Refining an antibody against a mycobacterial DprA winged helix domain

Our target is the DprA winged helix domain-containing protein from Mycobacterium sp. 1245111.1.

Target sequence: MAGSRRTGCAKQGEPMSTSANGDELGAQVLNLLQAKDQPLGSILRALAAQGVSRAVASNTIDTLIHQGRIVVTDQRRVQLVRNQPAEAAG

Starting antibody Fv, with heavy and light chains each numbered sequentially: VH: QVHLVQSGAEVKEPGSSVTVSCKASGGNFRTAIISWVRQAPGQGLEWMGGIDLLSGMTTSAQRFQGRVTFTADESTTTVYMDLSSLRSDDTAVYYCARALELTWREYLRNPLSGFASWGQGTLVTVSS VL: EIVMTQSPATLSLSSGERATLSCRASRSVNNRLAWYQQKPGQAPRLLIYDASKRATGFSARFAGSGSGTEFTLTISSLQSEDSAIYYCQQLEDDDSLTFGQGTKVEIK

A model of the two together, with the target as the first chain:
């Protein structure tokens, strides 16, 4: 089994605020998930790097969950919901 | 319960580097947030930075930027702090500490509430 | 960074008395404040989180209160095992999780 140490990515602050509404932020989150599920922390840090407050980021995630577009697993991974196999289970 | 066991005491020359390890057992390593805190003899606690293992992101206190690196090895459930360019005022006990375990909804709202589990500390002495 | 200031530096009281420890932040930290107890030769122990929630293993004699910039730790009936240094820490600015300088509690 791999015993290699993993270097963490340094946190970066985004000095330029981005002015985006909830629909644009929701689309950005969904875009981040296109290739694979992501850790919840990675999604939140990506939004923070764009100047999105924790409150706005949280509301964006909650909205997407309410809309049935994503789920958050017990391991705190965010996954796209695929409508073909029925509604997502939380 | 969560337990953190640190590597042993070190005596170092000025200008050298040190690595302190912190092996975690119990809890879920993949979602851990680990900070490093040091305490010079007879002095208070100083936060150095840490690593959020869920996201892979690190943060370093400004005064240590450029000198400190945080890494992790999931296969051994161990985190590491590397501090370079040591000088005599780096003499301290170095602690690793794990953040209080949160539900994902608590984490979503606020990722940190406090550090619930602490290693035993590692004395690093930098000779003058 | 957010500066955390604790007072008094030392609090010397008799067993059974009420201890009141103060922690002030240089700017608002909302409720993102923890208290730790550290006894000689030991690592700190988490005592209070989110300003007012008591950690497992501490009796109801310990109570945290406050929000914004002013926080208080109260020990309602001081016992000999409560002799320790107490630190506050803010967790609002996750780029800099600063500690106060500590309050030493002594039993006369």
């Amino acid at each position: 089994m791999a015993g290699s140490r993993r270097t963490g990515c340094a946190k970066q602050g985004e000095p330029m605020s981005t002015s985006a509404n909830g629909d644009e932020l929701g689309a950005q989150v969904l875009n981040l998930l296109q290739a694979k599920d992501q850790p919840l922390g990675s999604i939140l840090r990506a939004l923070a790097a764009q100047g999105v407050s924790r409150a706005v980021a949280s509301n964006t995630i909650d909205t997407l969950i309410h809309q049935g577009r994503i789920v958050v697993t017990d391991q705190r991974r965010v996954q796209l919901v695929r409508n073909q196999p029925a509604e997502a289970a939380g | 319960q969560v337990h953190l066991v640190q590597s042993g005491a070190e005596v170092k020359e000025p200008g050298s580097s040190v690595t302190v390890s912190c092996k975690a057992s119990g809890g879920n390593f993949r979602t851990a947030i680990i900070s490093w805190v040091r305490q010079a003899p007879g002095q208070g606690l100083e936060w150095m930075g840490g690593i959020d293992l869920l996201s892979g992101m690190t943060t370093s206190a400004q005064r240590f930027q450029g000198r400190v690196t945080f890494t992790a090895d999931e296969s051994t459930t161990t985190v590491y702090m590397d501090l370079s360019s040591l000088r005599s005022d780096d003499t301290a006990v170095y602690y690793c500490a794990r953040a209080l375990e949160l539900t994902w909804r608590e984490y979503l709202r606020n990722p940190l509430s406090g550090f619930a589990s602490w290693g035993q500390g590692t004395l690093v002495t930098v000779s003058s | 960074e957010i500066v955390m200031t604790q007072s008094p530096a030392t609090l010397s009281l008799s067993s059974g008395e009420r201890a009141t420890l103060s922690c002030r932040a240089s700017r608002s930290v909302n409720n993102r404040l923890a208290w730790y107890q550290q006894k000689p030769g030991q690592a700190p122990r988490l005592l209070i989180y989110d300003a007012s929630k008591r950690a497992t293993g501490f009796s109801a004699r310990f109570a945290g209160s406050g929000s914004g910039t002013e926080f208080t730790l109260t020990i309602s009936s001081l016992q000999s095992e409560d002799s320790a240094i107490y630190y506050c820490q803010q967790l609002e600015d996750d780029d800099s999780l600063t500690f106060g300088q500590g309050t030493k509690v002594e039993i006369k």

Every structure here, and every verdict on whether binding rises, falls or holds, comes from computation rather than measurement.

We begin with heavy D52Q in CDR-H2 and heavy E101Y in CDR-H3, and the pair ranks worse than the start, our first reference. Heavy Asp52 only grazes target Arg45, while heavy Glu101 forms a salt bridge with target Arg76. The variant has no reliable pose, but removing two negative charges near arginines is a plausible cost.

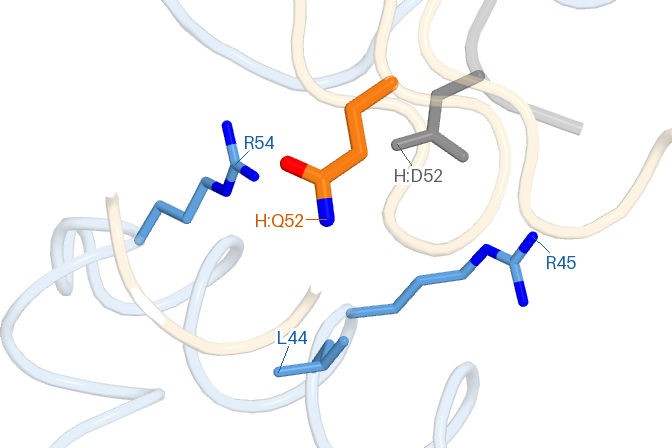
Heavy D52Q with target Leu44, Arg45 and Arg54, showing the old side chain in gray, the new one in orange and target residues in blue. Only one of the repeated predictions is pictured each time, with dashes for its possible hydrogen bonds; the text counts only contacts that most of the models share.

Round two makes heavy S55D, in CDR-H2, and predicted binding is greatly improved. The serine offers target Arg45 a hydrogen bond. The aspartate forms a salt bridge with it, hydrogen-bonds to target Ser42 and rests against Pro39. A small acid seems well matched to this spot, supplying both a countercharge and a hydrogen-bond acceptor. This design becomes the reference.

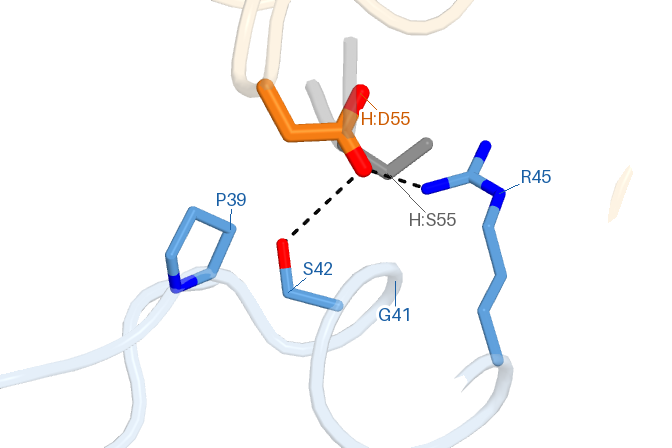
Heavy S55D with target Pro39, Gly41, Ser42 and Arg45.

Next come heavy T31E, in CDR-H1, and heavy Y107L, in CDR-H3, which together rank far worse. In the reference, heavy Thr31 touches target Gln75 and makes a backbone hydrogen bond to Arg76. Heavy Tyr107 lies against target Leu40, Gly41, Leu44 and Arg76, with a backbone hydrogen bond to Arg54. Leucine may cover too little of that surface, though no dependable pose emerges to tell us.

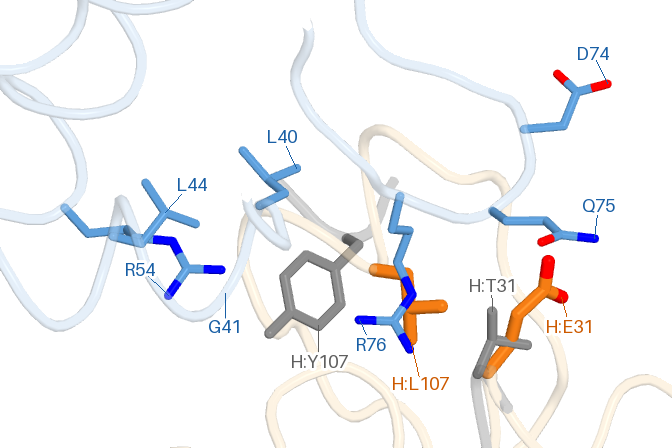
Heavy Y107L and T31E, overlaid on the reference pose, with target Leu40, Leu44, Gln75 and Arg76.

Round four tries heavy Y107H alone. Predicted binding is sharply reduced, and the model cannot place the antibody with confidence. Histidine keeps an aromatic ring, but a smaller, more polar one, which probably makes a poor partner for the target's two leucines.

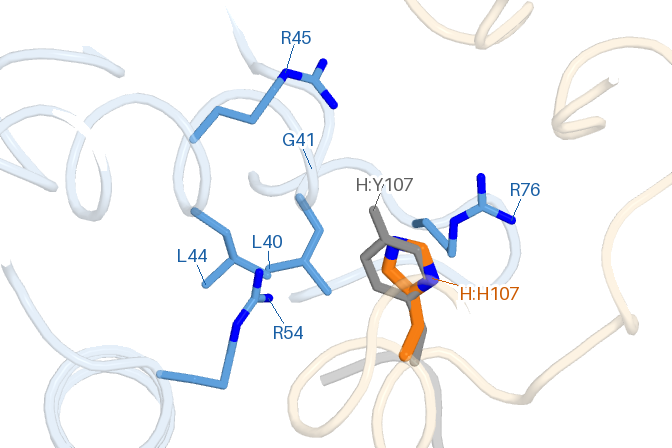
Heavy Y107H with target Leu40, Gly41, Leu44 and Arg76.

Round five combines heavy T31D, M57Y and L108I, and is predicted to destabilize the complex strongly. Heavy Asp31 gains a salt bridge to target Arg76, and heavy Tyr57 leans on target Arg45 as methionine does. In CDR-H3, heavy Ile108 keeps the leucine's packing against target Leu40, Leu44, Ser58 and Ile61, but loses its backbone hydrogen bond to Ser58. Branching next to the backbone may fit awkwardly, although we cannot single out one edit.

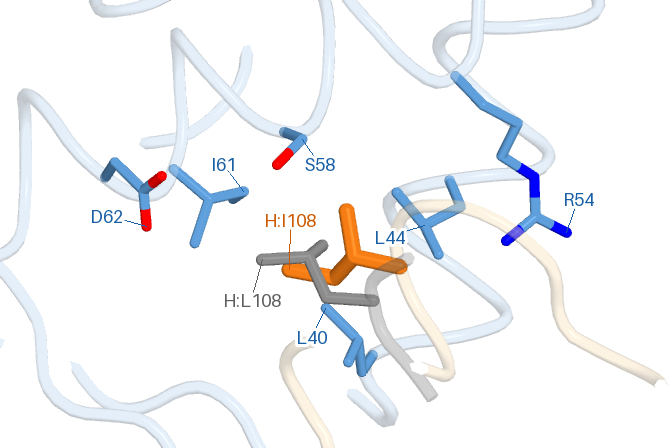
Heavy L108I with target Leu40, Leu44, Ser58 and Ile61.

With heavy D55H and R105K, round six ranks far worse. Heavy Arg105, in CDR-H3, only brushes target Asp62 in the reference, whereas heavy Asp55 holds the salt bridge to target Arg45. Histidine cannot supply that negative charge, making it the likelier culprit, but the variant's pose is too uncertain to confirm this.

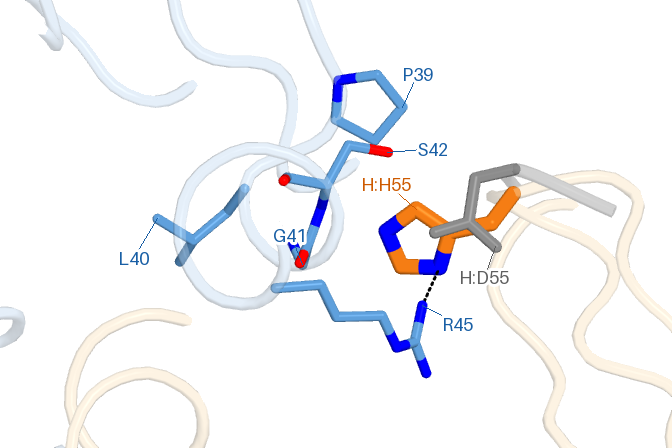
Heavy D55H with target Pro39, Ser42 and Arg45.

Now take heavy L54E, in CDR-H2, with heavy Y107I. Predicted binding is much reduced, and the antibody shifts. Heavy Leu54 packs against target Pro39 and Arg76, while the glutamate keeps only Pro39 and forms no salt bridge. Heavy Ile107 retains just target Arg76, giving up Leu40, Gly41, Leu44 and the bond to Arg54. That fits the idea that this position needs a broad ring.

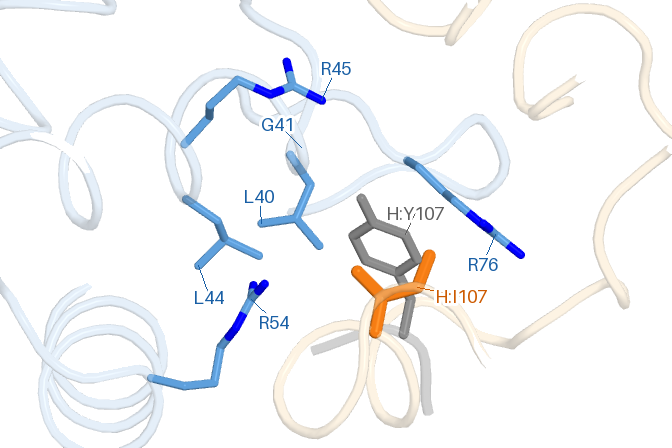
Heavy Y107I with target Leu40, Gly41, Leu44, Arg54 and Arg76.

Round eight is heavy W104Y, in CDR-H3, and it ranks far worse. The tryptophan contacts target Ile65, Val72 and Arg76. Tyrosine keeps the first two, but the pose moves and heavy Thr31 also loses its backbone bond to target Arg76. The larger indole probably fills this hydrophobic patch in a way a single ring cannot.

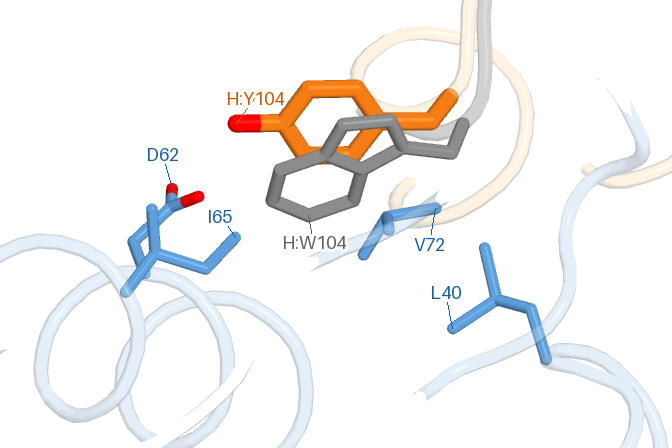
Heavy W104Y, with the old binder overlaid on the new pose, beside target Leu40, Ile65 and Val72.

In round nine, heavy R30N and P111I leave predicted binding reduced. Heavy position 30, in CDR-H1, has no lasting target contact either way. In CDR-H3, heavy Pro111 rests on target Arg54, and isoleucine loses that contact. Heavy Asp55 also lets go of target Pro39 and Ser42. New contacts near the target's N-terminus apparently do not compensate.

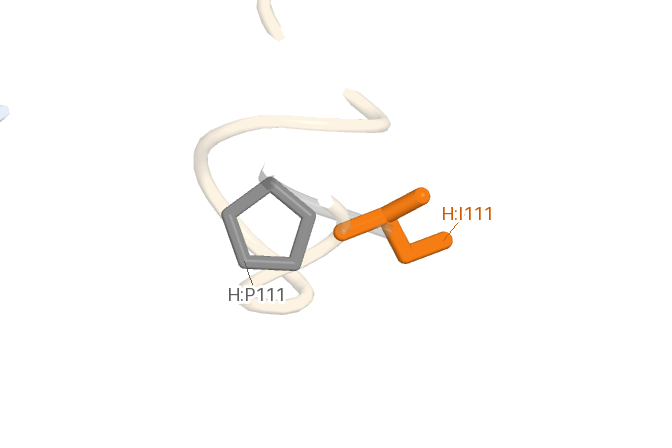
Heavy P111I, with the old binder overlaid on the new pose and no target residue near enough to draw.

Heavy Y107Q and L108K follow, and are predicted to destabilize the complex severely. The original tyrosine and leucine share target Leu40 and Leu44. We get no trustworthy pose, but an amide and a positive charge would be expected to suit that greasy surface poorly.

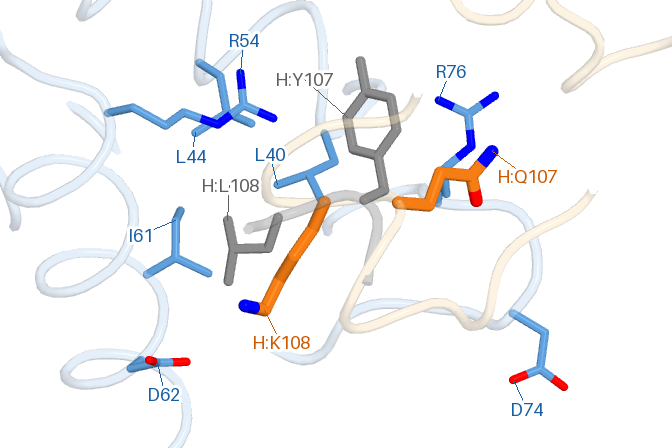
Heavy L108K and Y107Q, overlaid on the reference pose, with target Leu40, Leu44, Arg54 and Ile61.

Round eleven brings heavy T31H, R105N and Y107D, and ranks far worse, with no settled pose. The edits replace a threonine touching target Gln75, an arginine near target Asp62 and the tyrosine over the target's leucines. Putting a short, charged aspartate on those leucines may be enough to explain the result.

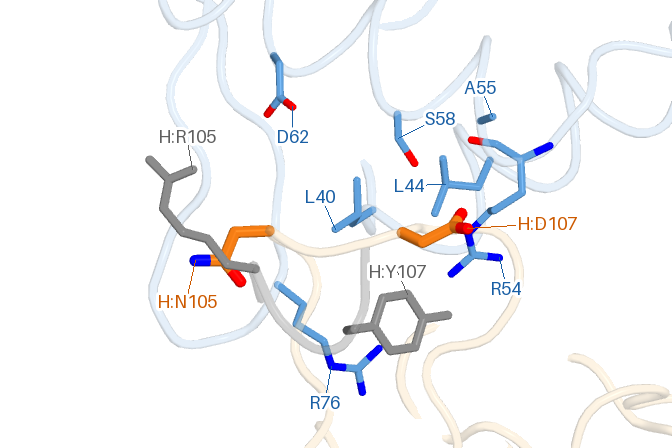
Heavy Y107D and R105N, overlaid on the reference pose, with target Leu40, Leu44, Asp62 and Arg76.

For heavy T31N with Y107Q, predicted binding is greatly reduced. Again the model finds no convincing placement. Glutamine lacks the flat face that tyrosine presents to target Leu40, Gly41 and Leu44, so this result says little about the asparagine itself.

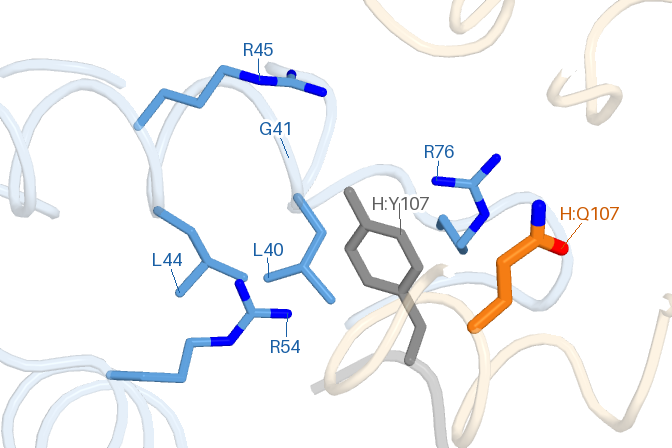
Heavy Y107Q, overlaid on the reference pose, with target Leu40, Gly41, Leu44 and Arg76.

Round thirteen swaps two neighbors through heavy Y107L and L108Y. It ranks far worse and yields no reliable pose. The loop has the same composition as before, so hydrophobicity alone seems insufficient. Shape probably matters, with the ring beside target Gly41 and the leucine reaching toward target Ile61.

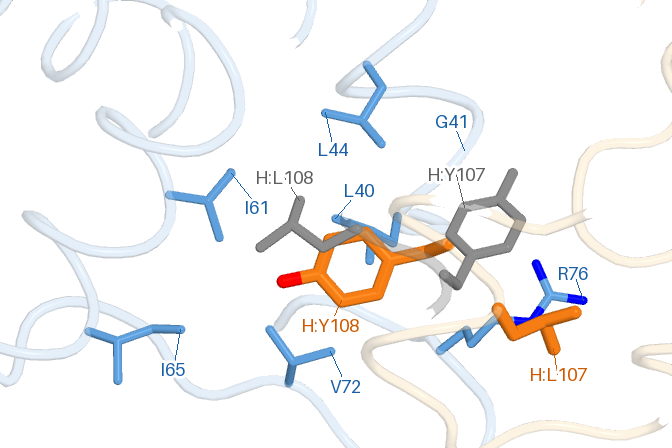
Heavy L108Y and Y107L, overlaid on the reference pose, with target Leu40, Gly41, Leu44 and Ile61.

Round fourteen pairs heavy D52G with L54D, and predicted binding is improved. Glycine gives up the salt bridge that heavy Asp52 makes with target Arg45 in the reference, while heavy Asp54 trades the leucine's packing for a salt bridge with target Arg76. Heavy Asp55 loses its bond to target Ser42. The loop now offers one acid to each arginine, which may be the advantage. Both edits go forward in the new reference.

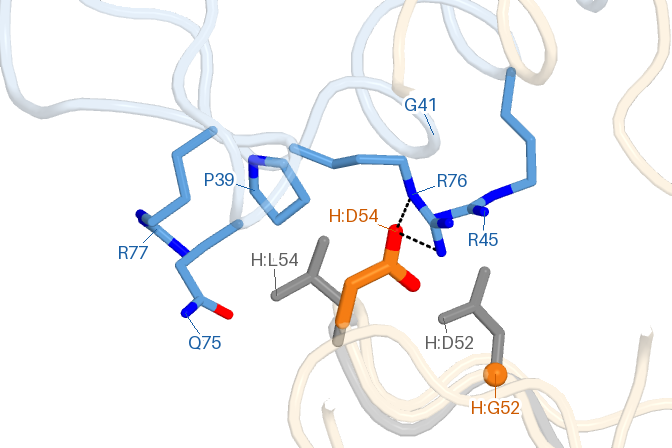
Heavy L54D and D52G with target Pro39, Arg45 and Arg76.

Then comes heavy T31D on its own, which ranks worse. The aspartate forms a salt bridge with target Arg76 but loses the threonine's contact with Gln75. As the pose shifts, heavy Asp54 switches from target Arg76 to Arg45. The two acids may be competing, so that the new bridge displaces an existing one.

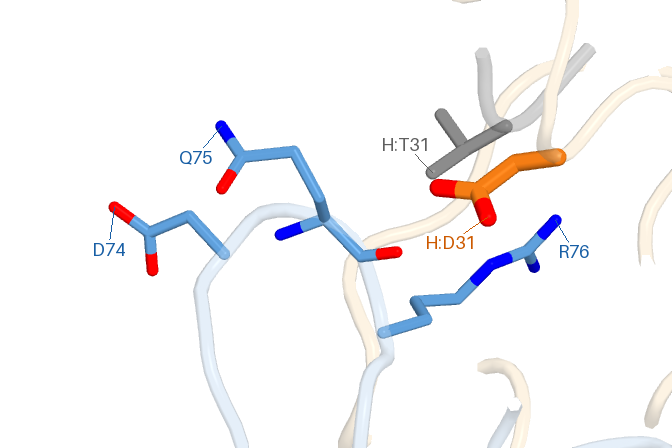
Heavy T31D with target Asp74, Gln75 and Arg76.

Round sixteen makes heavy A99G and P111F, both in CDR-H3, and is predicted to destabilize the complex. Heavy position 99 makes no steady target contact before or after. Heavy Phe111 keeps the proline's contact with target Arg54 and adds Leu44, in a shifted pose. The contacts do not explain the loss, though glycine might loosen the base of the loop.

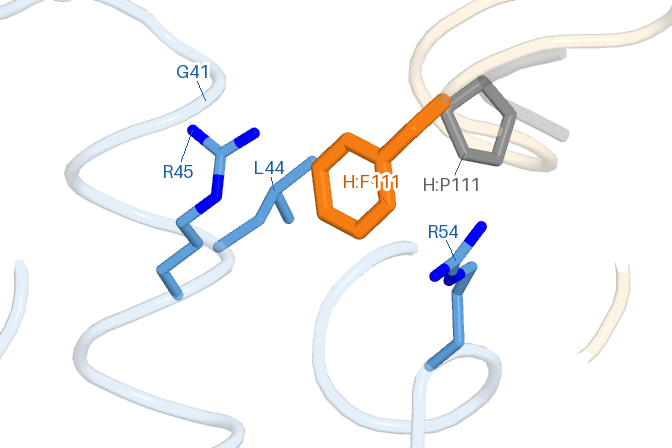
Heavy P111F with target Gly41, Leu44, Arg45 and Arg54.

With heavy D54S, heavy A99G and light L97I, predicted binding is sharply reduced. Heavy Ser54 merely skims target Pro39 and Gln75, so the salt bridge to Arg76 is gone, and heavy Trp104 loses that arginine too. The other two positions have no persistent target contact. The missing charge is the most visible explanation, although indirect effects may contribute.

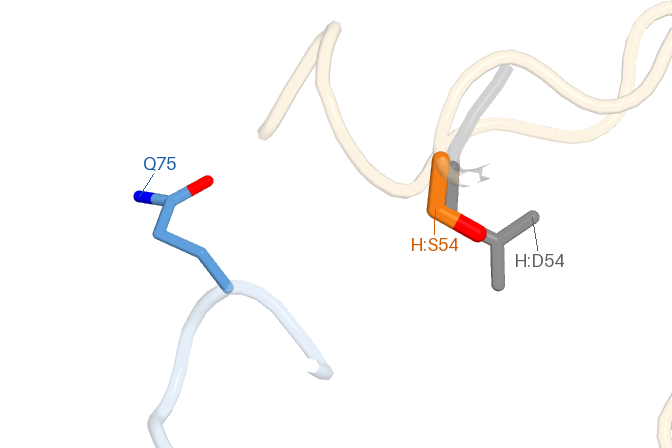
Heavy D54S, with the old binder overlaid on the new pose, beside target Gln75.

Round eighteen combines heavy M57G, P111F and L112Y, and ranks better. Heavy Gly57 all but gives up the methionine's contact with target Arg45, while heavy Phe111 spreads across target Leu44, Arg45 and Arg54. Heavy position 112 stays clear of the target. The pose shifts, light Asp94 gains a salt bridge to target Arg54, and heavy Arg105 loses one to target Asp62. Removing methionine may make room for the ring to reach Arg45, but no variant isolates that effect. All three edits enter the reference.

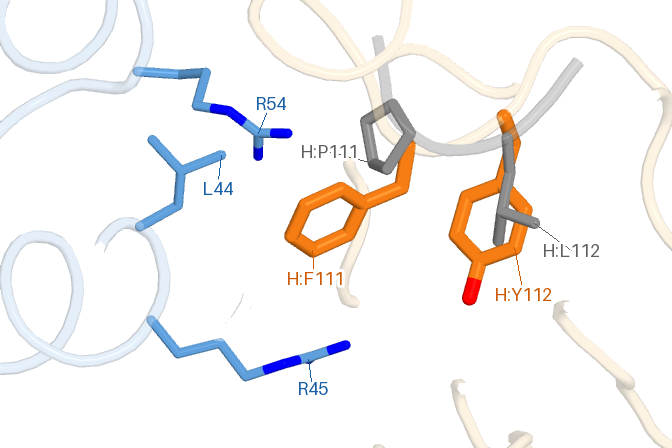
Heavy P111F and L112Y with target Leu44, Arg45 and Arg54.

That is our best design overall, carrying heavy D52G, L54D, S55D, M57G, P111F and L112Y. It ranks far better than the start, and its interface is predicted with confidence.

Final sequence: VH: QVHLVQSGAEVKEPGSSVTVSCKASGGNFRTAIISWVRQAPGQGLEWMGGIGLDDGGTTSAQRFQGRVTFTADESTTTVYMDLSSLRSDDTAVYYCARALELTWREYLRNFYSGFASWGQGTLVTVSS VL: EIVMTQSPATLSLSSGERATLSCRASRSVNNRLAWYQQKPGQAPRLLIYDASKRATGFSARFAGSGSGTEFTLTISSLQSEDSAIYYCQQLEDDDSLTFGQGTKVEIK

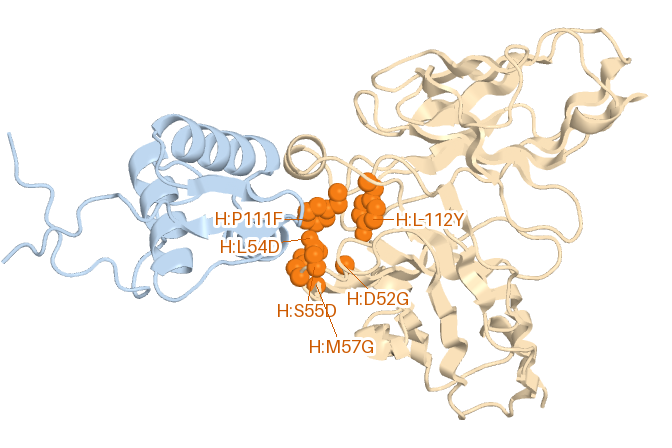
The whole final complex, with the target in pale blue, the binder in pale orange and side chains that differ from the start as orange spheres.

So what does this target want? The predictions favor a closely fitted hydrophobic center from CDR-H3. That means heavy Trp104 against target Leu40, Ile65 and Val72, heavy Tyr107 over target Leu40, Gly41 and Leu44, and heavy Leu108 reaching target Ile61. Heavy Phe111 extends this surface, though it is favored only alongside heavy Gly57 and Tyr112.

Around that center, the predictions favor well-placed charge pairs. Heavy Asp55 facing target Arg45 has the clearest support, followed by heavy Asp54 facing target Arg76, introduced together with heavy Gly52. In the final model, light Asp94 also pairs with target Arg54, and heavy Arg109 with target Asp62.

The predictions argue against shrinking the rings at heavy 104 and 107, putting polar side chains over the target's leucines, or removing the acids at heavy 54 and 55. They also favor keeping threonine at heavy 31, where another acid seems only to compete for an arginine that already has a partner.